# Redesigning a nanobody against ThiS

The target is the thiamine biosynthesis protein ThiS.

Target sequence: MSNQINLQVNGETRNCLSPITLPKLLQQLGFNPRLVAVEYNGEILHNQFWTETQIKNGDRLEVVTIVGGG

Starting nanobody, numbered sequentially like the target: QVQLQESGGGLVQAGGSLRVSCAASGRSIRTLVMAWFRQAPGKEREFLAAMDLDGETDYGDSVRGRFTISRDYAKNSVDLQLDGLRPEDTAVYYCAALDLGRPSGSVSELLYWGQGTQVTVSS

A model of the two together, with the target as the first chain:
Amino acid sequence: MSNQINLQVNGETRNCLSPITLPKLLQQLGFNPRLVAVEYNGEILHNQFWTETQIKNGDRLEVVTIVGGG
Amino acid sequence: QVQLQESGGGLVQAGGSLRVSCAASGRSIRTLVMAWFRQAPGKEREFLAAMDLDGETDYGDSVRGRFTISRDYAKNSVDLQLDGLRPEDTAVYYCAALDLGRPSGSVSELLYWGQGTQVTVSS
């Protein structure tokens, strides 16, 4: 059974169902995973580690996308 | 630290072509996601094209089929070929880079912009 969890994304609360991989989470949040950098709980998380990272309730993401107009 | 220098802008007649180039220094373009934007006076900045680390491309709807992004590893540059130019393509064209190879720091510090190059299309 999937569990709803809450995250901080760029300073705002967002919801998703756990378990989820980071690339899929980014897509659900409206980002293109190929065109972003991610800071996970205060540390840059390179994309080679994204699928092995367990996203947990209360996690904090800072996401920068090159294609976002602002 | 990454520095970006655009070049190749200028005046061209409608229907013409122009190639703008973005040379990167401080980092290899192999570690940079790079993109082109433009901004005309009084308008919001518009996304044109991006290239990821694997060389896959994305284009804005208004320019798909007319503009082509490519890499030049020898010059460490990312170029945008502008074909079928129209007066409404007149703008300052900006290069941006997202440095995915940097090991530490805040992600907000990974995004870099060039100074821009003017493209003017006469009717």

All structures here are computed, and the effect of each change is inferred from those predictions rather than measured.

## CDR2 beside target R34 and L35

The nanobody's D58 forms a salt bridge with target R34. What is the net effect on binding of making D58Y? The prediction is a net gain. The tyrosine gives up the salt bridge and packs against target L35. Elsewhere, the nanobody's F37 reaches target G69 and its R102 makes a backbone hydrogen bond to target H46, while its A50 and A96 loosen their contacts. The nanobody's D52 and E56 already pair with R34, so a ring against leucine is probably worth more than another acid. This mutant becomes the reference, the best design so far, on which new changes are made.

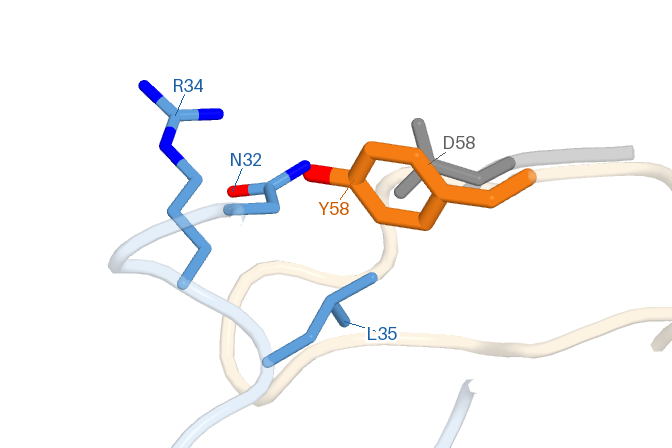
D58Y near target N32, R34 and L35, with the old side chain in gray, the new one in orange and target residues in blue. Throughout, dashed lines are the polar contacts of just the one model drawn; a bond that most other predictions lack is treated as absent in the text.

## CDR3 against the target's strands

In CDR3, L100 rests on target A37. Would L100W compromise the nanobody's hold? Yes, and severely, according to the prediction. The tryptophan touches target V36, A37 and N47 and hydrogen-bonds to the V36 backbone, but the bond between the nanobody's R102 and target H46 disappears. The large ring may win its contacts by displacing the surrounding loop.

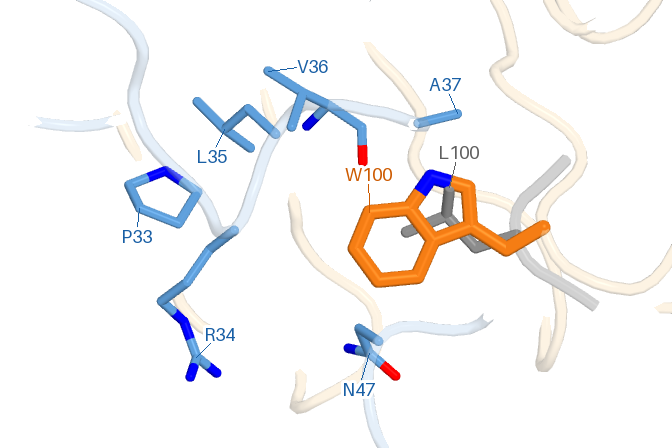
L100W with target P33 through A37 and N47.

The nanobody's V107 nestles among target A37, V38, E39, E62 and V64 and makes a backbone hydrogen bond to E39. If we make V107L, do we lose affinity? Yes, predicted affinity falls. Leucine adds contacts with target I44 and V63, but the hydrogen bond is gone. A longer side chain plausibly holds the backbone too far from its partner.

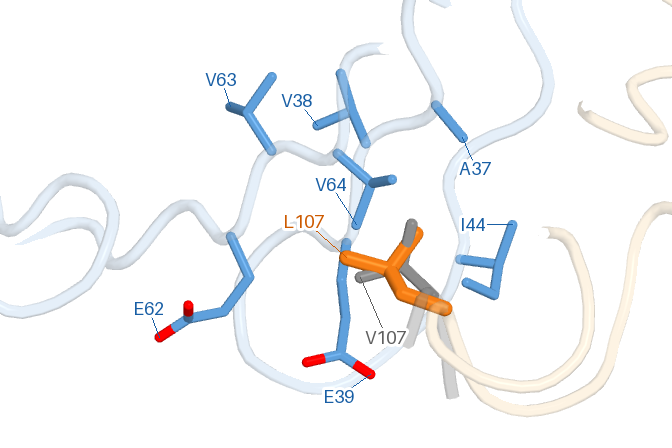
V107L among target A37, V38, E39, I44, E62, V63 and V64.

The next mutant alters that same valine along with the nanobody's G105, which only grazes target I44. Would G105A with V107I help or hurt? The pair is predicted to hurt. The alanine just brushes target E39. Isoleucine keeps the valine's packing partners but, like leucine, lacks the backbone bond to E39, and the nanobody's R102 lets go of target H46. This fits a site with little spare room, though either change could be responsible.

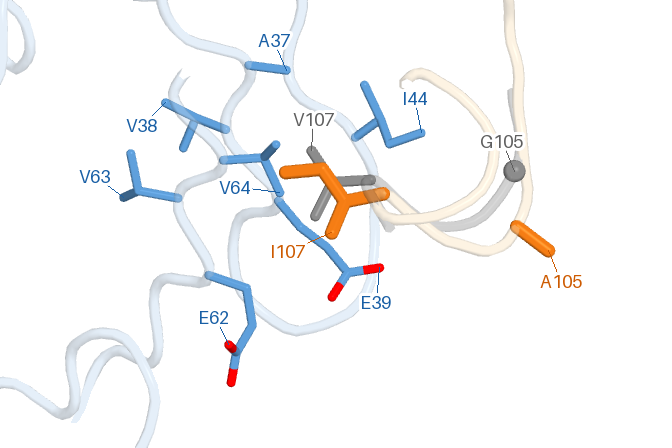
G105A and V107I, with target A37, V38, E39, I44 and E62 through V64.

The nanobody's L98 lies on a hydrophobic patch made of target V36, A37 and I66. What does L98F do to binding overall? It brings a large predicted loss, and the model can no longer place the nanobody with confidence. That leaves no contacts to interpret, but a rigid, flat ring may not fit where the branched leucine does.

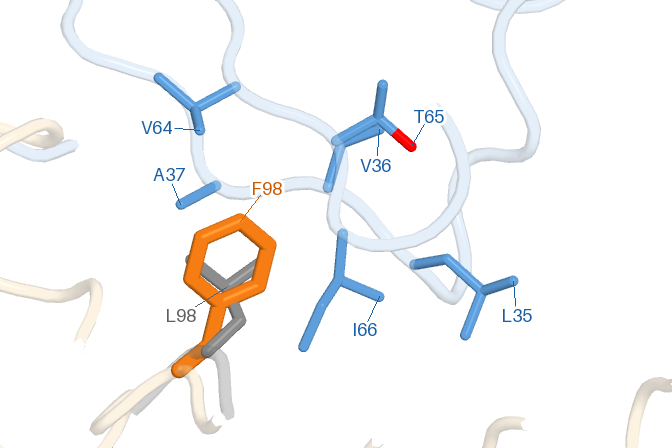
L98F with target L35, V36, A37, V64, T65 and I66.

## The loops near target H46, R34 and I44

The nanobody's P103 makes a backbone hydrogen bond to target H46. Is P103S likely to weaken the grip? No, the grip is expected to tighten. The serine packs against H46, and in this design it is the nanobody's L100 that makes a backbone bond to the histidine. Removing proline's ring may let CDR3 settle more comfortably here. P103S joins D58Y in the reference.

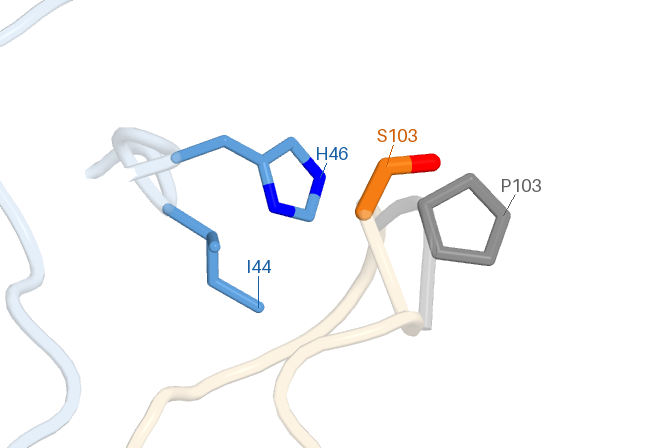
P103S beside target I44 and H46.

The nanobody's D52 packs against target R34 and forms a salt bridge with it, while its L100 contacts target A37 and H46. Do we lose affinity by combining D52E and L100I? Yes, predicted affinity drops steeply. Glutamate preserves the salt bridge, but isoleucine makes only glancing contacts and loses the bond to H46, and the nanobody's S103 leaves that histidine too. The contacts point toward isoleucine, which branches close to the backbone, but neither change is tested alone.

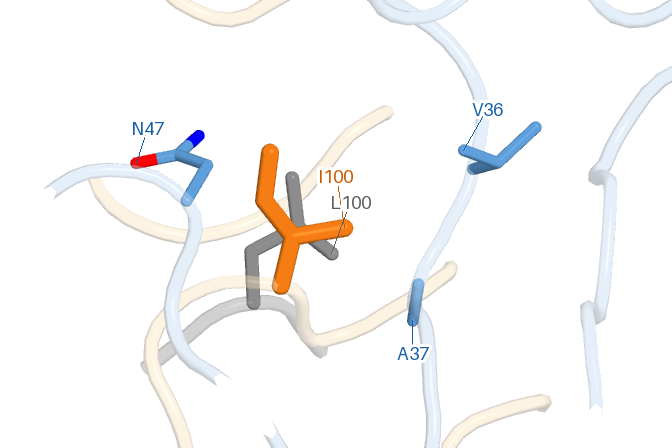
L100I near target V36, A37 and N47.

Back at the nanobody's G105, with its faint contact to target I44, would G105R help or hurt the interaction? It hurts in the prediction. Arginine skims target E39, G42 and I44 without forming a salt bridge, and the bond from the nanobody's L100 to target H46 is lost. Glycine can adopt backbone angles that other residues resist, and the loop may depend on that freedom.

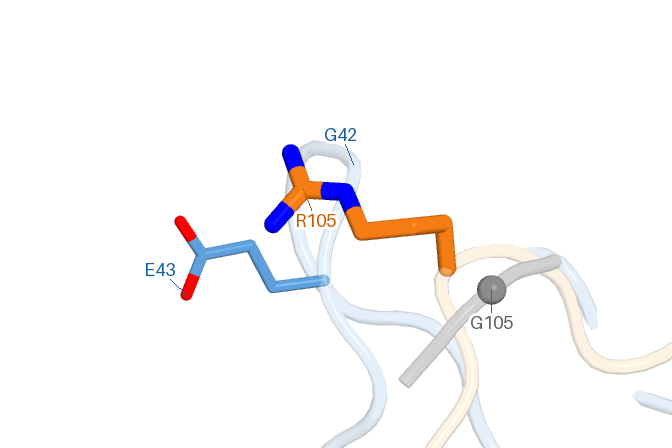
G105R near target G42 and E43.

## The rim of the hydrophobic surface

In CDR2, A50 lightly touches target I66. What is the net effect of A50S? The model predicts a large loss of binding. Serine only brushes target L35 and V67, yet the nanobody's framework pulls away from the target's tail: F37 loses target V67 and G69, and W113 loses G69. A hydroxyl may be unwelcome in these greasy surroundings, although the local contacts hardly explain the size of the effect.

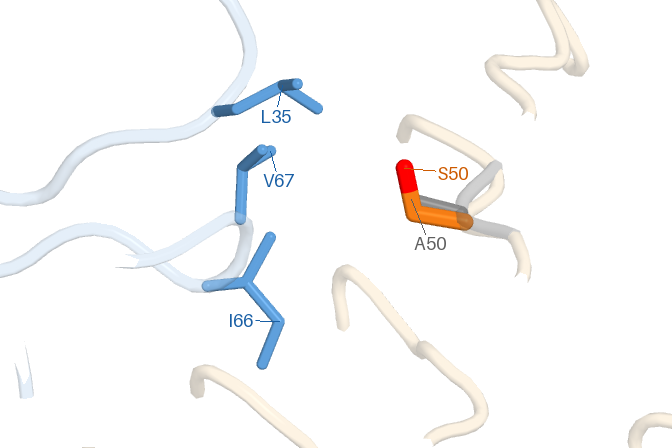
A50S with target L35, I66 and V67.

The nanobody's L110 leans on target I44. Would L110F compromise its hold? Yes, the modelled hold weakens. Phenylalanine keeps I44 and adds target A37, but the nanobody's S103 comes off target H46 and its W113 off target G69. The extra bulk seems to shift the interface enough to outweigh the local gain.

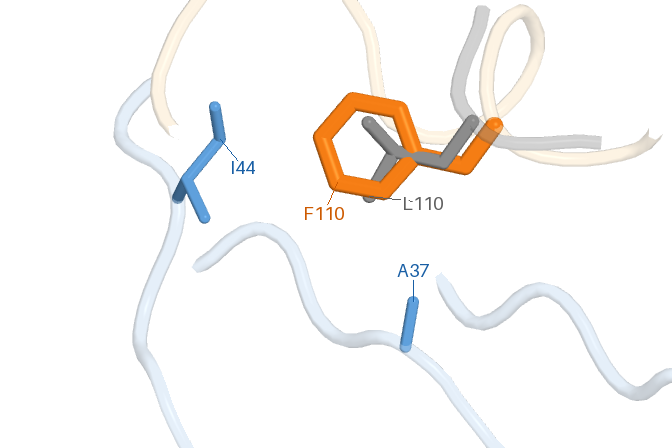
L110F against target A37 and I44.

At the base of CDR3, A96 is only just in contact with target I66. If we make A96Y, does affinity suffer? No, predicted affinity is about the same. Tyrosine packs on target I66 and G69 and hydrogen-bonds to the G70 backbone. There appears to be room here, but holding the end of a glycine-rich, probably mobile tail may be worth little. The reference keeps its alanine.

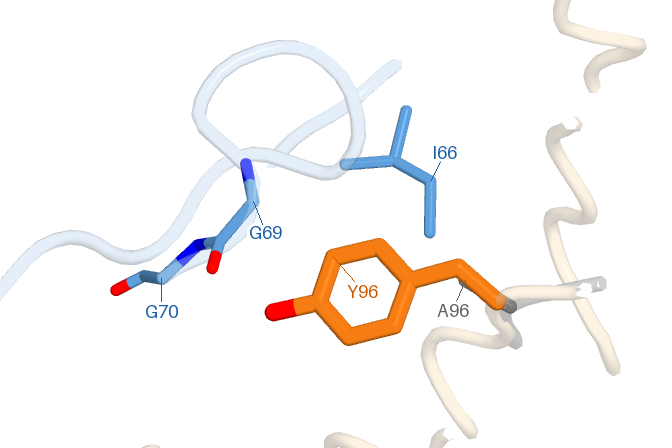
A96Y with target I66, G69 and G70.

The nanobody's D54 sits against target R34 and forms a salt bridge with it. Would D54Y help or hurt? Neither, really, as far as the prediction goes. Tyrosine still packs on the arginine, which may make up for the missing charge pair, especially with the nanobody's D52 still present. The change is not carried forward.

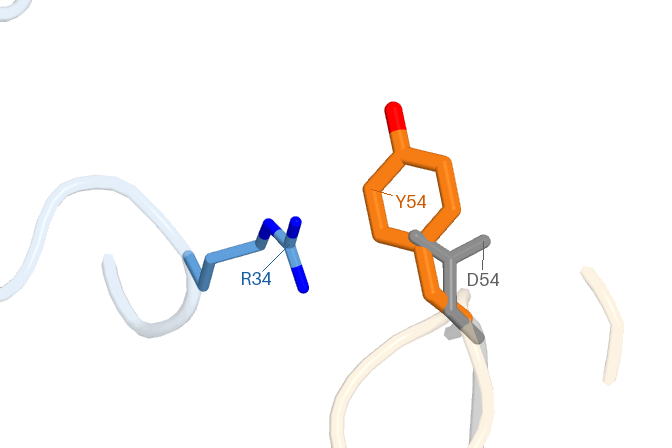
D54Y beside target R34.

## CDR3 around target E39 and I66

The nanobody's S104 grazes target I44, and its V107 occupies the site beside target E39. What is the net result of S104P with V107Q? Predicted binding falls sharply, with no reliable docked arrangement left to inspect. Proline could distort the loop, and glutamine puts a longer, polar side chain where even leucine is unfavorable. The two effects cannot be separated.

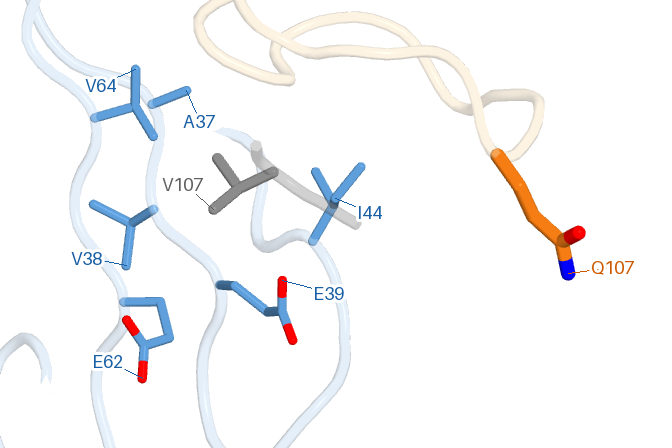
V107Q laid onto the earlier design's pose, with target A37, V38, E39, I44, E62 and V64.

Would G105H, replacing the nanobody's glycine at the fringe of target I44, loosen the hold? It probably would, going by the model. Histidine makes only slight contact with target E39 and G42, while the nanobody's L98 loses target I66 and its S103 loses target H46. As with arginine, the side chain gains little and contacts elsewhere in CDR3 suffer, again suggesting that glycine shapes the loop.

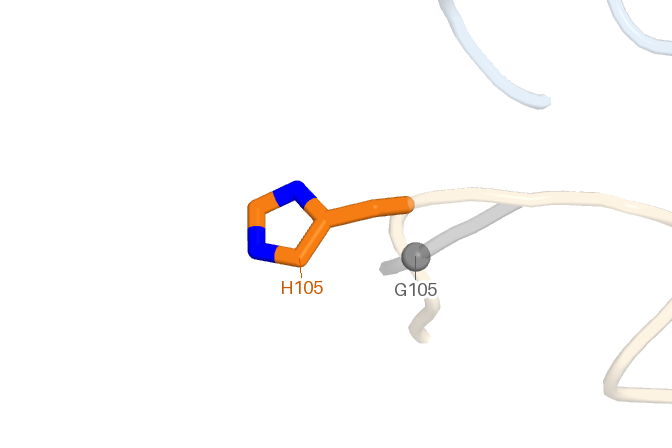
G105H, with no target residue close enough to be drawn.

Next door, the nanobody's S106 brushes target E39 and I44. Do we lose affinity with S106D? Yes, computed affinity declines. The aspartate puts its negative charge close to that of E39, so repulsion is the likely cause.

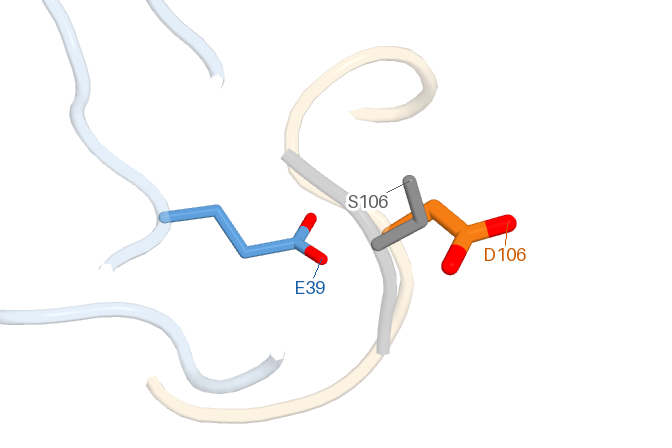
S106D beside target E39.

Returning to the nanobody's L98, packed on target V36, A37 and I66, would L98Y help or hurt? It is predicted to hurt badly, and no trustworthy complex emerges. Tyrosine and phenylalanine fare alike, which suggests that the trouble lies in the ring's size and shape more than in the hydroxyl.

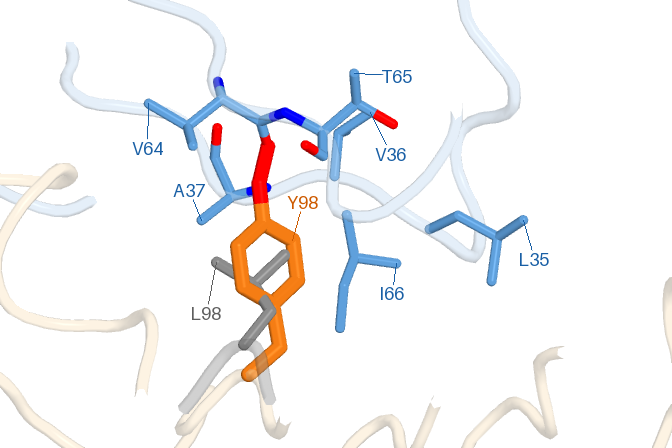
L98Y with target L35, V36, A37, V64, T65 and I66.

The nanobody's A96 and S106 both make marginal contacts, the first with target I66 and the second with target E39 and I44. What is the net effect of A96R with S106R? The result is a predicted gain in binding. R96 packs on I66 and hydrogen-bonds to the backbone of target I66 and G68, and R106 forms a salt bridge with E39, though the nanobody's F37 and W113 lose target G69. Arginine suits both backbone carbonyls and an acidic neighbor, and the salt bridge mirrors the repulsion inferred for S106D. Neither change can be credited alone, and both enter the reference.

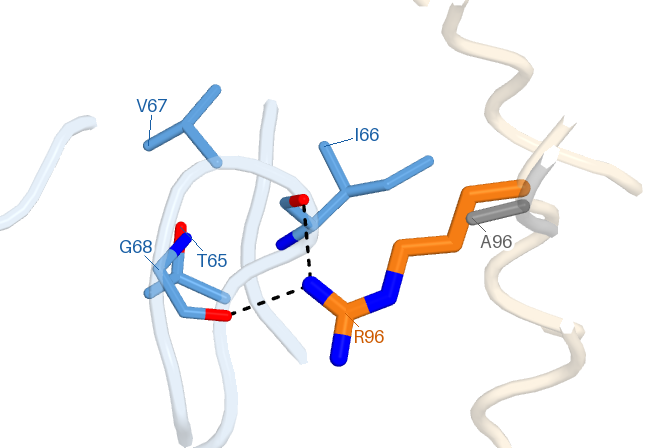
A96R alongside target T65, I66, V67 and G68.

## CDR2 at target R34

The nanobody's D52 still pairs with target R34, and its G105 still grazes target I44. Would D52N with G105S compromise the hold? Yes, a weaker hold is predicted. Neutral asparagine loses the salt bridge and only skims target R34 and L35, although the nanobody's E56 picks up a bridge to R34. The serine brushes target E39 and G42, and the nanobody's L100 and S103 lose their contacts with target H46. Losing either the charge or the glycine could account for the result.

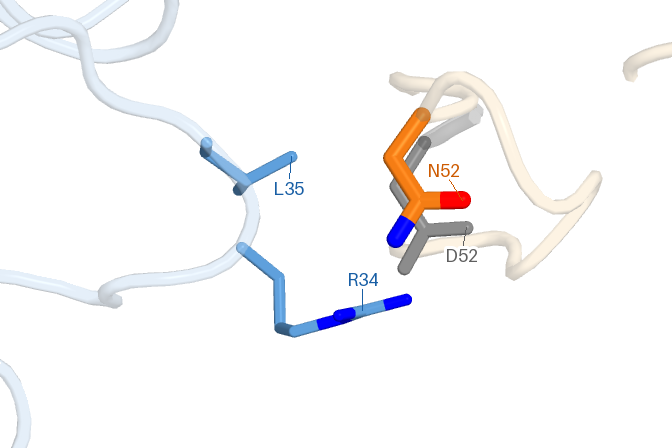
D52N near target R34 and L35.

Another mutant replaces that same aspartate together with the nanobody's R96, which bonds to the backbone of target I66 and G68. If we make D52Y and R96Y, do we lose affinity? Yes, a great deal of it in the prediction. Y52 packs on target R34 and hydrogen-bonds to target N47, and the nanobody's E56 and Y58 also engage R34. Y96 packs on target I66 and G69 but lacks arginine's hydrogen bonds. Tyrosine was neutral in place of alanine at 96, so the loss may reflect the missing arginine, the missing aspartate or both.

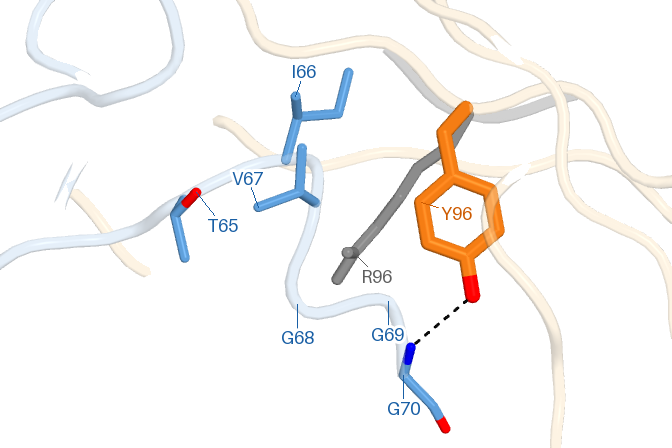
R96Y along target residues T65 through G70.

## What ThiS wants from a binder

The best design carries D58Y, A96R, P103S and S106R. It has a confidently modelled interface and is predicted to bind far better than the starting nanobody.

Its sequence: QVQLQESGGGLVQAGGSLRVSCAASGRSIRTLVMAWFRQAPGKEREFLAAMDLDGETYYGDSVRGRFTISRDYAKNSVDLQLDGLRPEDTAVYYCRALDLGRSSGRVSELLYWGQGTQVTVSS

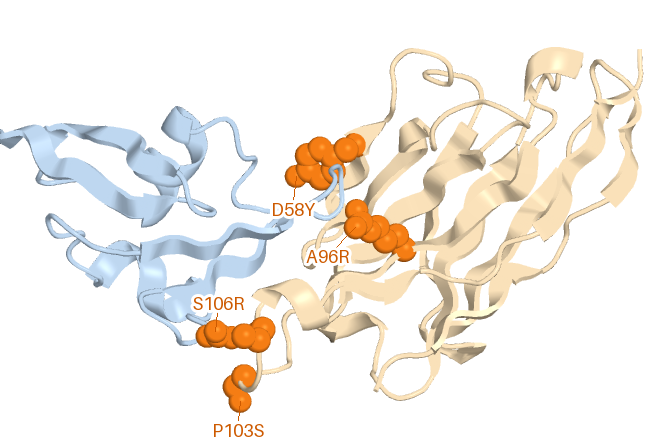
The final complex, with the target in pale blue, the nanobody in pale orange and side chains that differ from the start as orange spheres.

The predictions favor a close-fitting aliphatic core in CDR3: L98 on target V36, A37 and I66, L100 on target A37, V107 beside target E39, and L110 on target I44. The nanobody's V33, A35, F37 and F47 cover target I66 and V67, and alanine is preferred to serine at its position 50. Backbone hydrogen bonds to target E39 and H46 appear worth protecting, as does the loop shape that comes with the nanobody's S103 and G105.

Around that core, the predictions favor tyrosine at nanobody position 58 against target L35, and the pair of arginines at 96 and 106, facing the target's tail backbone and E39. Keeping the nanobody's D52 opposite target R34 is the cautious choice, though it is never changed alone, while position 54 tolerates tyrosine.

They argue against aromatic rings at nanobody positions 98, 100 and 110, longer side chains at 107, replacing the glycine at 105, and an acid at 106. On this surface, a larger side chain often adds contacts of its own and still lowers predicted binding.